# Antibody variants against a DUF3572 family protein

The target is a DUF3572 family protein from Pseudomonadota, and the sequence used here may be one domain of it. The binder, an antibody Fv, is modelled against a site made of helices and neighbouring loops.

Target sequence: MPRLRPDRITPDDAETIALQALGFLADDPQRVSRFLSLTGTDPGQLRAEAKNRDFQVATLDYMLSDESLLLAFCQEAGIDPIAIGPAHALLSGQS

Starting antibody: VH: QVQLVQSGAEVKKPGASVKVSCKASGYIHTLDNINWMRQAPGQGLEWMGWIAPNSGGTKYADKFQGRVTFTLDTSISTAYMELSRLRSDDTAVYYCARNRQKDRSLDYWGQGTLVTVSS VL: DVVMTQSPLSLPVTLGQPASISCRSSQSLEDIVGDNMLHWYLQKPGQSPQLLIYKASNRFSGVPDRFSGSGSGTDFTLKISRVEAEDVGVYYCMQSLGSYITFGQGTKLEIK

A model of the two together, with the target as the first chain:
């Protein structure tokens, strides 16, 4: 095990990544406001929606649509950007 | 089981640099980070920052920004912490520990490396 | 900057009696889903710190059930129901919400 590459990420990993992405957005008022506006989400519902699988998918969709945002998130969280696509696929039920 | 083994004690003069190694055995998950802490004699724990094992992404505590550098050699599963422009108040035991991203706890710690800075 | 404040800083306890340590944060430690990113560590004399409790109330593997954590938001407590000799050391709380980590000052537990 000398290389630090996962064989594959798990569904639990994918949820962890999505929740961390949402937390990253929520730490910046402009970022979170734009995201909530684009997803039609009431700010008062954010915590309840965070556990919603479709909302988690929407969060990763948003990240994947904006490369500079994605890279900023991955840098802040210490996550390899290559993991985001597979995480999105797992949450959306696609292989 | 993750095990973190650190390099041996070091004695340095003020103005020098020190590089401490932290070798991981066992599985390090892509999402987990290696964190660095220090503890001056008789003092509490102080967080220095972290490095992500795959991406090499780093976060440094403000106090150490500009003096500390974290690096990786993934071929030997080893993280490094280099602290430059050493002062006598940098005398401490330096620890590495794994941060689990899922719960953000430091579950496995290295044995510590004493760095002594004496004039 | 999240400031972590422990009390007491020194805790002499009679063997077999309960002990309680408080940790307060300057900001809420709840994450986006309501989990509290507050952890407890024990550093026994001459040893590295070891994880006791993660996310406020979860005992780490191998930690005796006499250790328990509670609290939420800004106020957290570690309890030891019956102090044993091997419990001697310095206890730290740690917050890991966001990208920075902060430790409390430590609480030295001693048998009196």
């Amino acid at each position: 095990m000398p290389r630090l590459r996962p064989d594959r990420i798990t569904p639990d990993d994918a949820e962890t990544i999505a929740l961390q992405a949402l937390g990253f957005l929520a730490d910046d008022p402009q970022r979170v406001s734009r995201f909530l506006s684009l997803t039609g989400t009431d700010p008062g519902q954010l915590r309840a929606e965070a556990k919603n699988r479709d909302f988690q998918v929407a969060t990763l969709d948003y990240m994947l649509s904006d490369e500079s945002l994605l890279l900023a998130f991955c840098q802040e969280a210490g996550i390899d950007p290559i993991a985001i696509g597979p995480a999105h696929a797992l949450l959306s039920g696609q292989s | 089981q993750v095990q973190l083994v650190q390099s041996g004690a070091e004695v340095k003069k003020p103005g020098a640099s020190v590089k401490v190694s932290c070798k991981a055995s066992g599985y390090i998950h892509t999402l987990d980070n290696i964190n660095w802490m220090r503890q001056a004699p008789g003092q509490g724990l102080e967080w220095m920052g972290w490095i992500a094992p795959n991406s090499g992404g780093t976060k440094y505590a403000d106090k150490f920004q500009g003096r500390v550098t974290f690096t990786l050699d993934t071929s030997i599963s080893t993280a490094y912490m280099e602290l430059s422009r050493l002062r006598s108040d940098d005398t401490a035991v330096y620890y590495c520990a794994r941060n689990r991203q899922k719960d953000r706890s430091l579950d496995y710690w290295g044995q510590g490396t004493l760095v002594t800075v004496s004039s | 900057d999240v400031v972590m404040t422990q009390s007491p800083l020194s805790l002499p306890v009679t063997l077999g009696q309960p002990a309680s340590i408080s940790c307060r944060s300057s900001q809420s430690l709840e994450d986006i889903v309501g989990d509290n990113m507050l952890h407890w560590y024990l550093q026994k004399p001459g040893q590295s710190p070891q994880l006791l409790i993660y996310k406020a109330s979860n005992r780490f593997s191998g930690v005796p059930d006499r250790f328990s954590g509670s609290g939420s938001g800004t106020d957290f407590t570690l309890k030891i129901s019956r102090v044993e000799a091997e419990d001697v050391g310095v206890y730290y709380c740690m917050q890991s919400l966001g990208s920075y980590i902060t430790f409390g000052q430590g609480t030295k537990l001693e048998i009196k």

The site includes the target's N-terminal loop, a helical face from D12 to A26, a patch around R47, and the stretch from Q75 to A83. Numbering is sequential along each chain and follows no antibody scheme. All structures and binding effects are computed, with no experimental measurements behind them.

## Light-chain I32Y

In CDR-L1, light-chain I32 rests against target L22 and L46. What happens when it becomes tyrosine?

The variant is predicted to bind more weakly than the starting antibody, which remains the running best. Its placement on the target is too uncertain to describe new contacts. One possibility is that this leucine patch suits a compact aliphatic group better than a large ring with a polar tip.

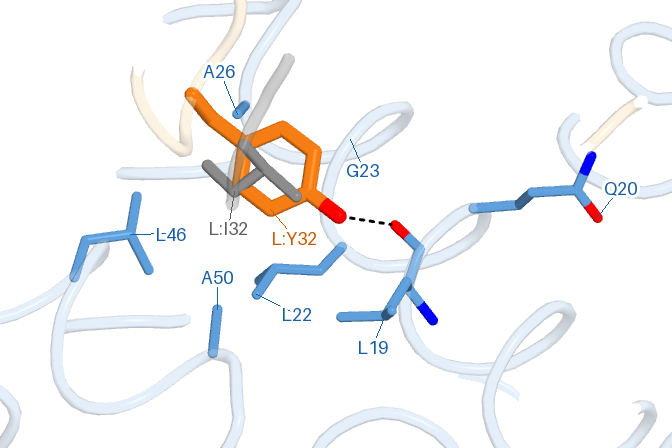
Light-chain I32Y, with the old side chain in gray, the new one in orange, and target residues including L22, G23 and L46 in blue. Each close-up shows one of several predicted models, with close polar atoms joined by dashes; the text goes by what most predictions agree on, which may be fewer bonds.

## Light-chain S99G

Light-chain S99, in CDR-L3, lies against target E76 and hydrogen-bonds to it. What does a replacement with glycine do?

Predicted binding is about the same, and serine stays. Glycine keeps no lasting contact, and heavy-chain I28 and S77 lose their contacts with target L4 and P2. These interactions appear to contribute little.

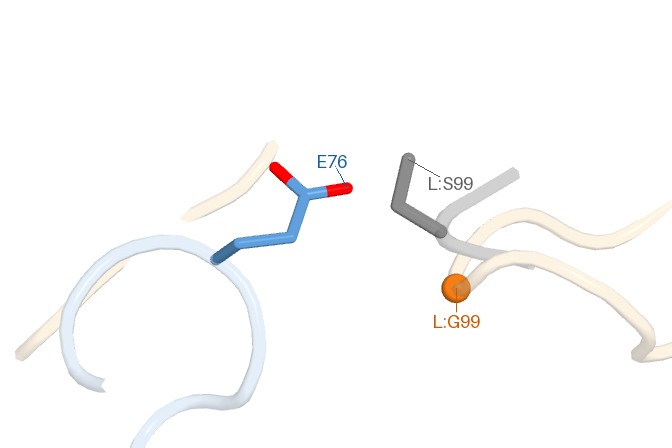
Light-chain S99G beside target E76.

## Light-chain E30V

Light-chain E30, in CDR-L1, forms a salt bridge with target R47. How does valine compare?

It is predicted to bind about as tightly, so the running best stands. Valine only grazes R47. The salt bridge may be worth little overall, as often happens when water competes for both charges.

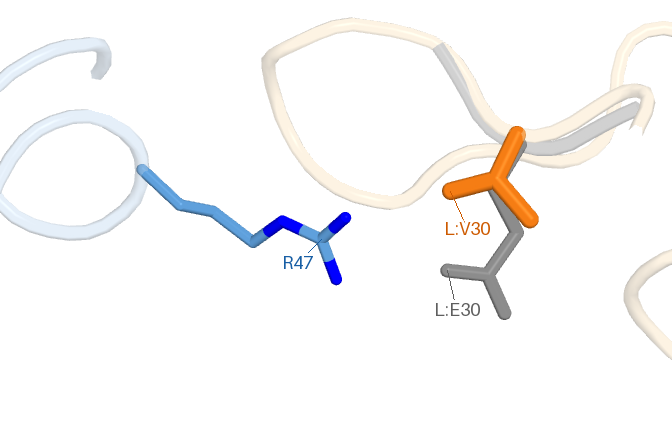
Light-chain E30V beside target R47.

## Heavy-chain N54G

Heavy-chain N54, in CDR-H2, brushes target L4, R5, P6 and D80. What if glycine takes its place?

This round leaves predicted binding essentially unchanged, and asparagine is retained. Glycine keeps only a faint contact with D80, while heavy-chain P53 and S77 let go of target L4 and P2. That suggests little depends on this part of the target's N-terminal loop.

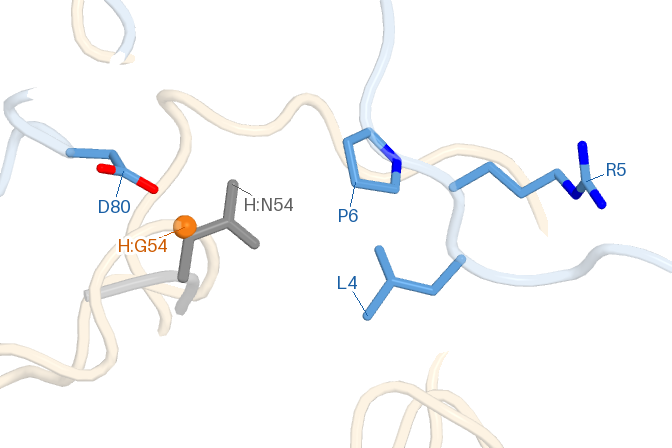
Heavy-chain N54G with target L4, R5, P6 and D80.

## Heavy-chain H29S

In CDR-H1, heavy-chain H29 hydrogen-bonds to target D13. How does the smaller serine fare?

Predicted binding stays level, and the replacement is set aside. Serine has no consistent partner, and the hydrogen bond from heavy-chain S77 to the backbone of target P2 also disappears. The histidine's bond to D13 seems dispensable.

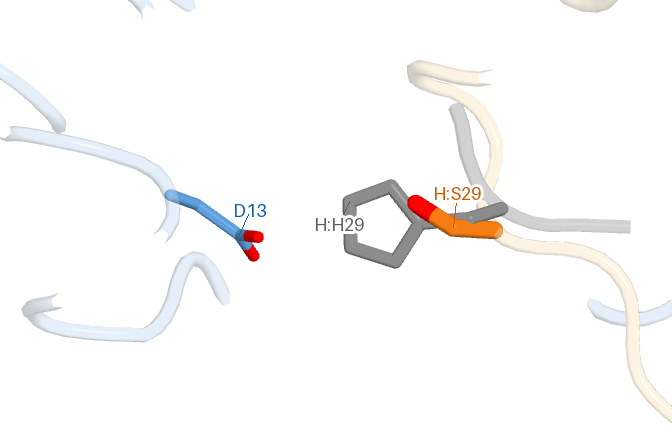
Heavy-chain H29S beside target D13.

## Heavy-chain T58Y

Heavy-chain T58, in CDR-H2, makes glancing contact with target Q75. What does tyrosine do here?

It makes no clear difference to predicted binding, so threonine stays. The ring finds no stable contact, perhaps because it faces solvent. Heavy-chain T30 moves from target P6 to L4, while heavy-chain I28 and P53 lose touch with L4.

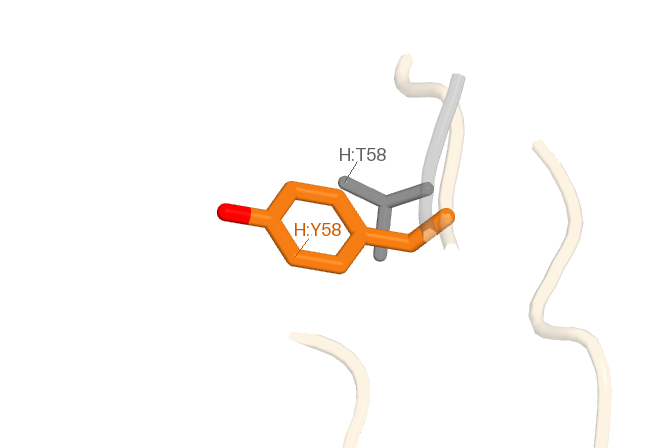
Heavy-chain T58Y, with no target residue near enough to be drawn.

## Heavy-chain A52L

Heavy-chain A52, in CDR-H2, sits against target G78. What follows from replacing it with leucine?

The variant is predicted to bind more tightly and becomes the running best. Leucine reaches both G78 and I79. Nearby, heavy-chain N33 gains a hydrogen bond to the G78 backbone, heavy-chain S55 gains one to target D80, and heavy-chain W50 trades target E76 for Q75.

Glycine leaves the target's backbone open to close approach, so the longer nonpolar side chain probably fills room that alanine leaves empty. The new hydrogen bonds may also help.

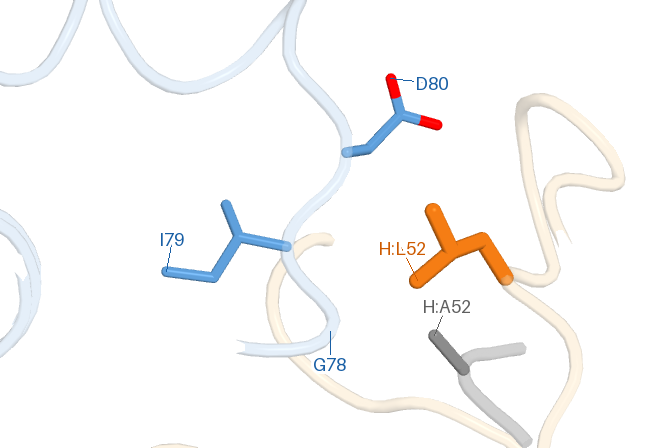
Heavy-chain A52L with target G78, I79 and D80.

## Heavy-chain L31I

In the running best, heavy-chain L31 of CDR-H1 leans on target D13 and I17. How does its isomer, isoleucine, compare?

Isoleucine is predicted to make the antibody bind more tightly, and it is carried forward with heavy-chain A52L. It touches the same residues, so the contacts do not explain the gain. Branching closer to the backbone may fit the helix surface better or steady the antibody loop.

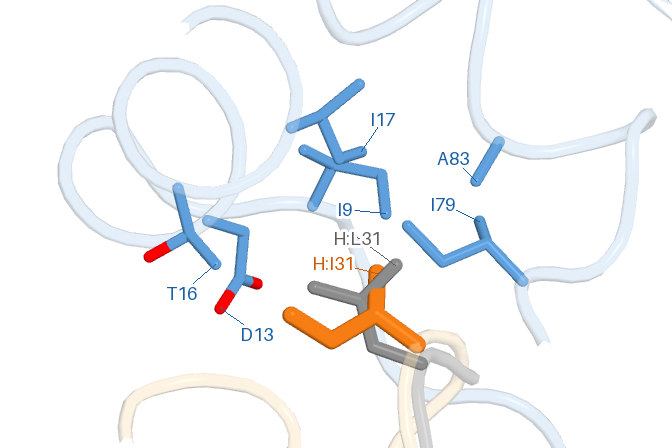
Heavy-chain L31I with target residues including D13, T16, I17 and I79.

## Heavy-chain R100Y

Heavy-chain R100, in CDR-H3, has no persistent contact with the target. What happens with tyrosine in its place?

The antibody is predicted to bind more tightly, and the replacement joins the running best. Tyrosine only skims target D12, which hardly accounts for the result. It might instead help shape CDR-H3, where the next residues engage the target directly.

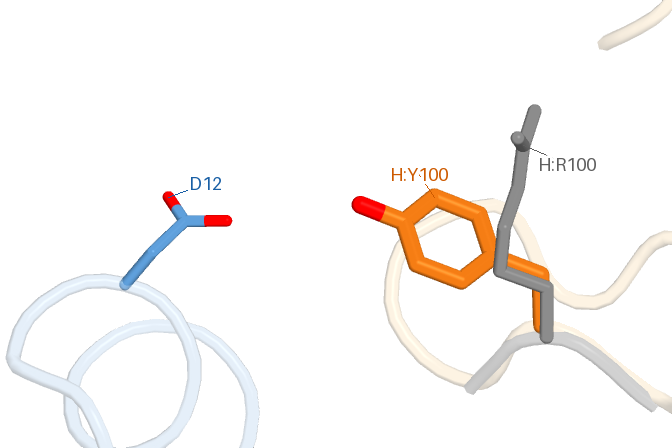
Heavy-chain R100Y beside target D12.

## Heavy-chain Q101F

Heavy-chain Q101, in CDR-H3, hydrogen-bonds to target Q20 through both backbone and side chain. It also bonds to the backbone of target A77 and nestles against target Q20 and I79. What does phenylalanine do in this setting?

This variant is predicted to bind far more weakly, so glutamine stays. The backbone bond to Q20 survives and the ring lies against target D13, T16 and I17, but the side-chain hydrogen bonds are gone. Heavy-chain T30 and I31 also lose contact with target I9 and T16, respectively.

Glutamine's amide can both donate and accept hydrogen bonds, letting it link separate parts of the site. New nonpolar contact apparently cannot make up for that link.

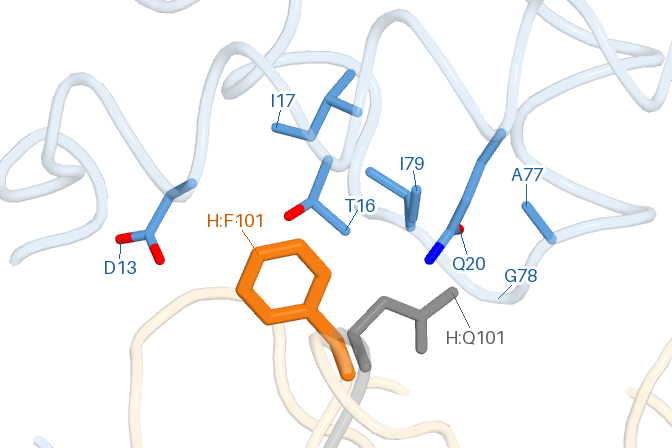
Heavy-chain Q101F with target residues including D13, T16, I17, Q20 and A77.

## Heavy-chain H29P

This round returns to heavy-chain H29, the CDR-H1 residue hydrogen-bonded to target D13. What if it becomes proline?

Little changes in predicted binding, and the running best is kept. Proline does not engage the target consistently, but heavy-chain T30 gains a hydrogen bond to the backbone of target D7, and heavy-chain N54 meets target P6. These could offset a loss, though the serine result suggests there is little to offset.

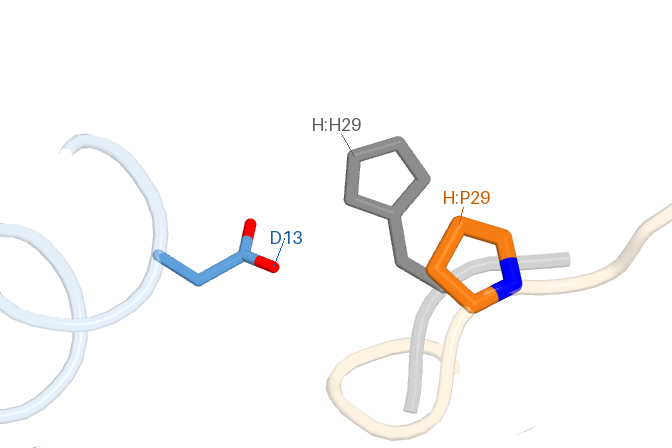
Heavy-chain H29P beside target D13.

## Heavy-chain K102Y

Heavy-chain K102, in CDR-H3, lies along target D12 and forms a salt bridge with it. How does tyrosine fare?

With tyrosine the antibody is predicted to bind far more weakly, and lysine is retained. The ring makes only light contact with target R5 and T16, and the antibody shifts on the target. Heavy-chain Y27 picks up target D7, heavy-chain H29 leaves target D13 for R5, and heavy-chain T30 and I31 lose target I9 and T16.

The charge pair probably helps hold the antibody in position. Compared with light-chain E30V, this suggests that salt bridges in one interface can differ greatly in value, although tyrosine's bulk may also matter here.

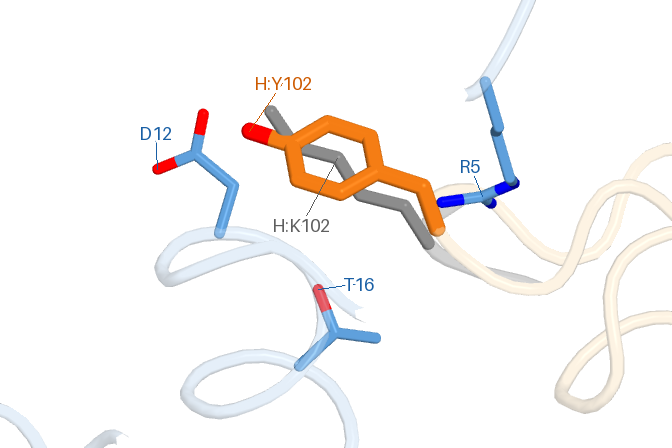
Heavy-chain K102Y with target R5, D12 and T16.

## Heavy-chain N33S

Heavy-chain N33, in CDR-H1, hydrogen-bonds to the backbone of target G78. What is the effect of serine?

Predicted binding is much the same, and asparagine remains. Serine makes no regular contact, presumably being too short. This bond is therefore unlikely to be the main source of the gain from heavy-chain A52L.

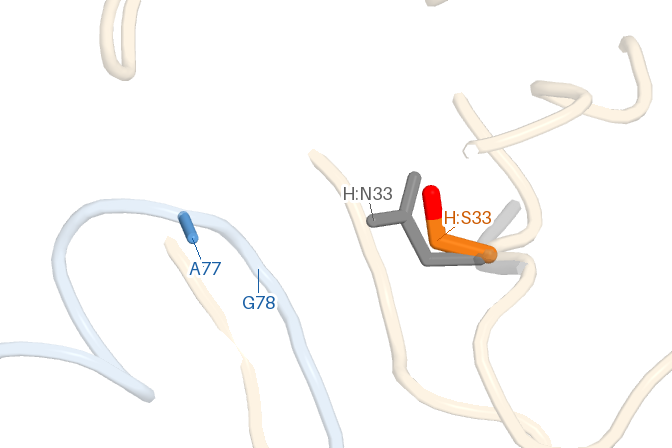
Heavy-chain N33S with target A77 and G78.

## Heavy-chain Q101V

Heavy-chain Q101 in CDR-H3 links target Q20 and A77 by hydrogen bonds and touches target I79. What happens with the small, branched valine?

The variant is predicted to bind more weakly and is not kept. Valine preserves the backbone bond to Q20 and the contact with I79, but cannot form side-chain hydrogen bonds. The missing amide plausibly explains both results at this position, with phenylalanine's bulk perhaps adding to its larger loss.

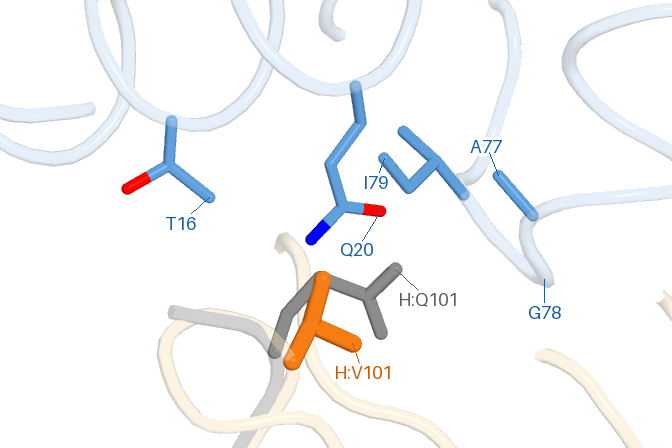
Heavy-chain Q101V with target residues including Q20, A77 and I79.

## Heavy-chain H29Y

Heavy-chain H29 in CDR-H1 offers target D13 a hydrogen bond from its ring. How does tyrosine's larger ring compare?

The variant is predicted to bind about as tightly, leaving the running best unchanged. Tyrosine gives up the D13 bond and just brushes target L4, which heavy-chain N54 now contacts too. Serine, proline and tyrosine all behave alike, so this position appears tolerant.

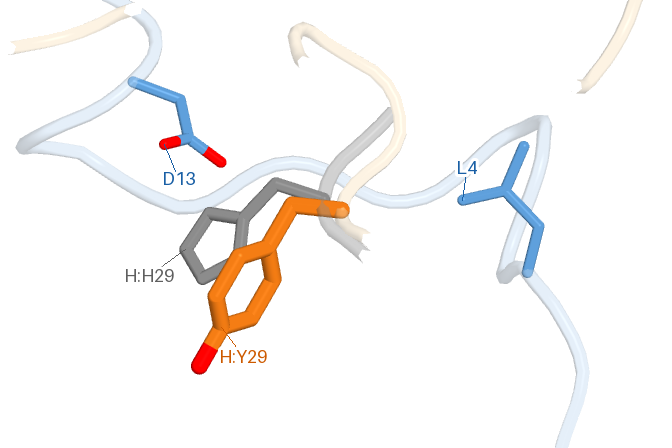
Heavy-chain H29Y with target L4 and D13.

## Heavy-chain L31I/A52L/R100Y

The best design overall carries heavy-chain L31I/A52L/R100Y and an unchanged light chain. It is predicted to bind far more tightly than the starting antibody, and its interface is modelled with confidence.

Final sequence: VH: QVQLVQSGAEVKKPGASVKVSCKASGYIHTIDNINWMRQAPGQGLEWMGWILPNSGGTKYADKFQGRVTFTLDTSISTAYMELSRLRSDDTAVYYCARNYQKDRSLDYWGQGTLVTVSS VL: DVVMTQSPLSLPVTLGQPASISCRSSQSLEDIVGDNMLHWYLQKPGQSPQLLIYKASNRFSGVPDRFSGSGSGTDFTLKISRVEAEDVGVYYCMQSLGSYITFGQGTKLEIK

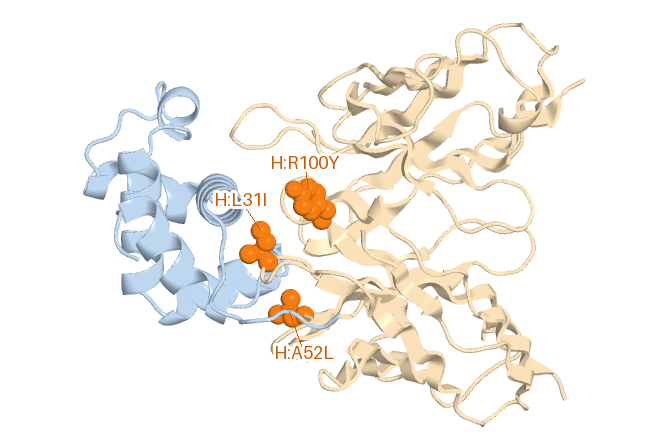
The whole final complex, with the target in pale blue, the antibody in pale orange, and the heavy-chain L31I/A52L/R100Y side chains as orange spheres.

## What does this target want from a binder?

The predictions favor specific polar groups in CDR-H3: glutamine at heavy-chain 101 to bridge target Q20 and the A77 backbone, and positively charged lysine at heavy-chain 102 to pair with target D12. Around them, they favor medium-sized aliphatic side chains: heavy-chain I31 against target D13 and I17, heavy-chain L52 over target G78 and I79, and light-chain I32 on target L22 and L46. Tyrosine is preferred to arginine at heavy-chain 100, for reasons the contacts leave unclear.

Heavy-chain positions 29, 33, 54 and 58 and light-chain positions 30 and 99 tolerate the replacements tried, even when a hydrogen bond or salt bridge is lost. The changes to avoid, according to the predictions, are nonpolar side chains in place of heavy-chain Q101, and a bulky tyrosine in place of heavy-chain K102 or light-chain I32.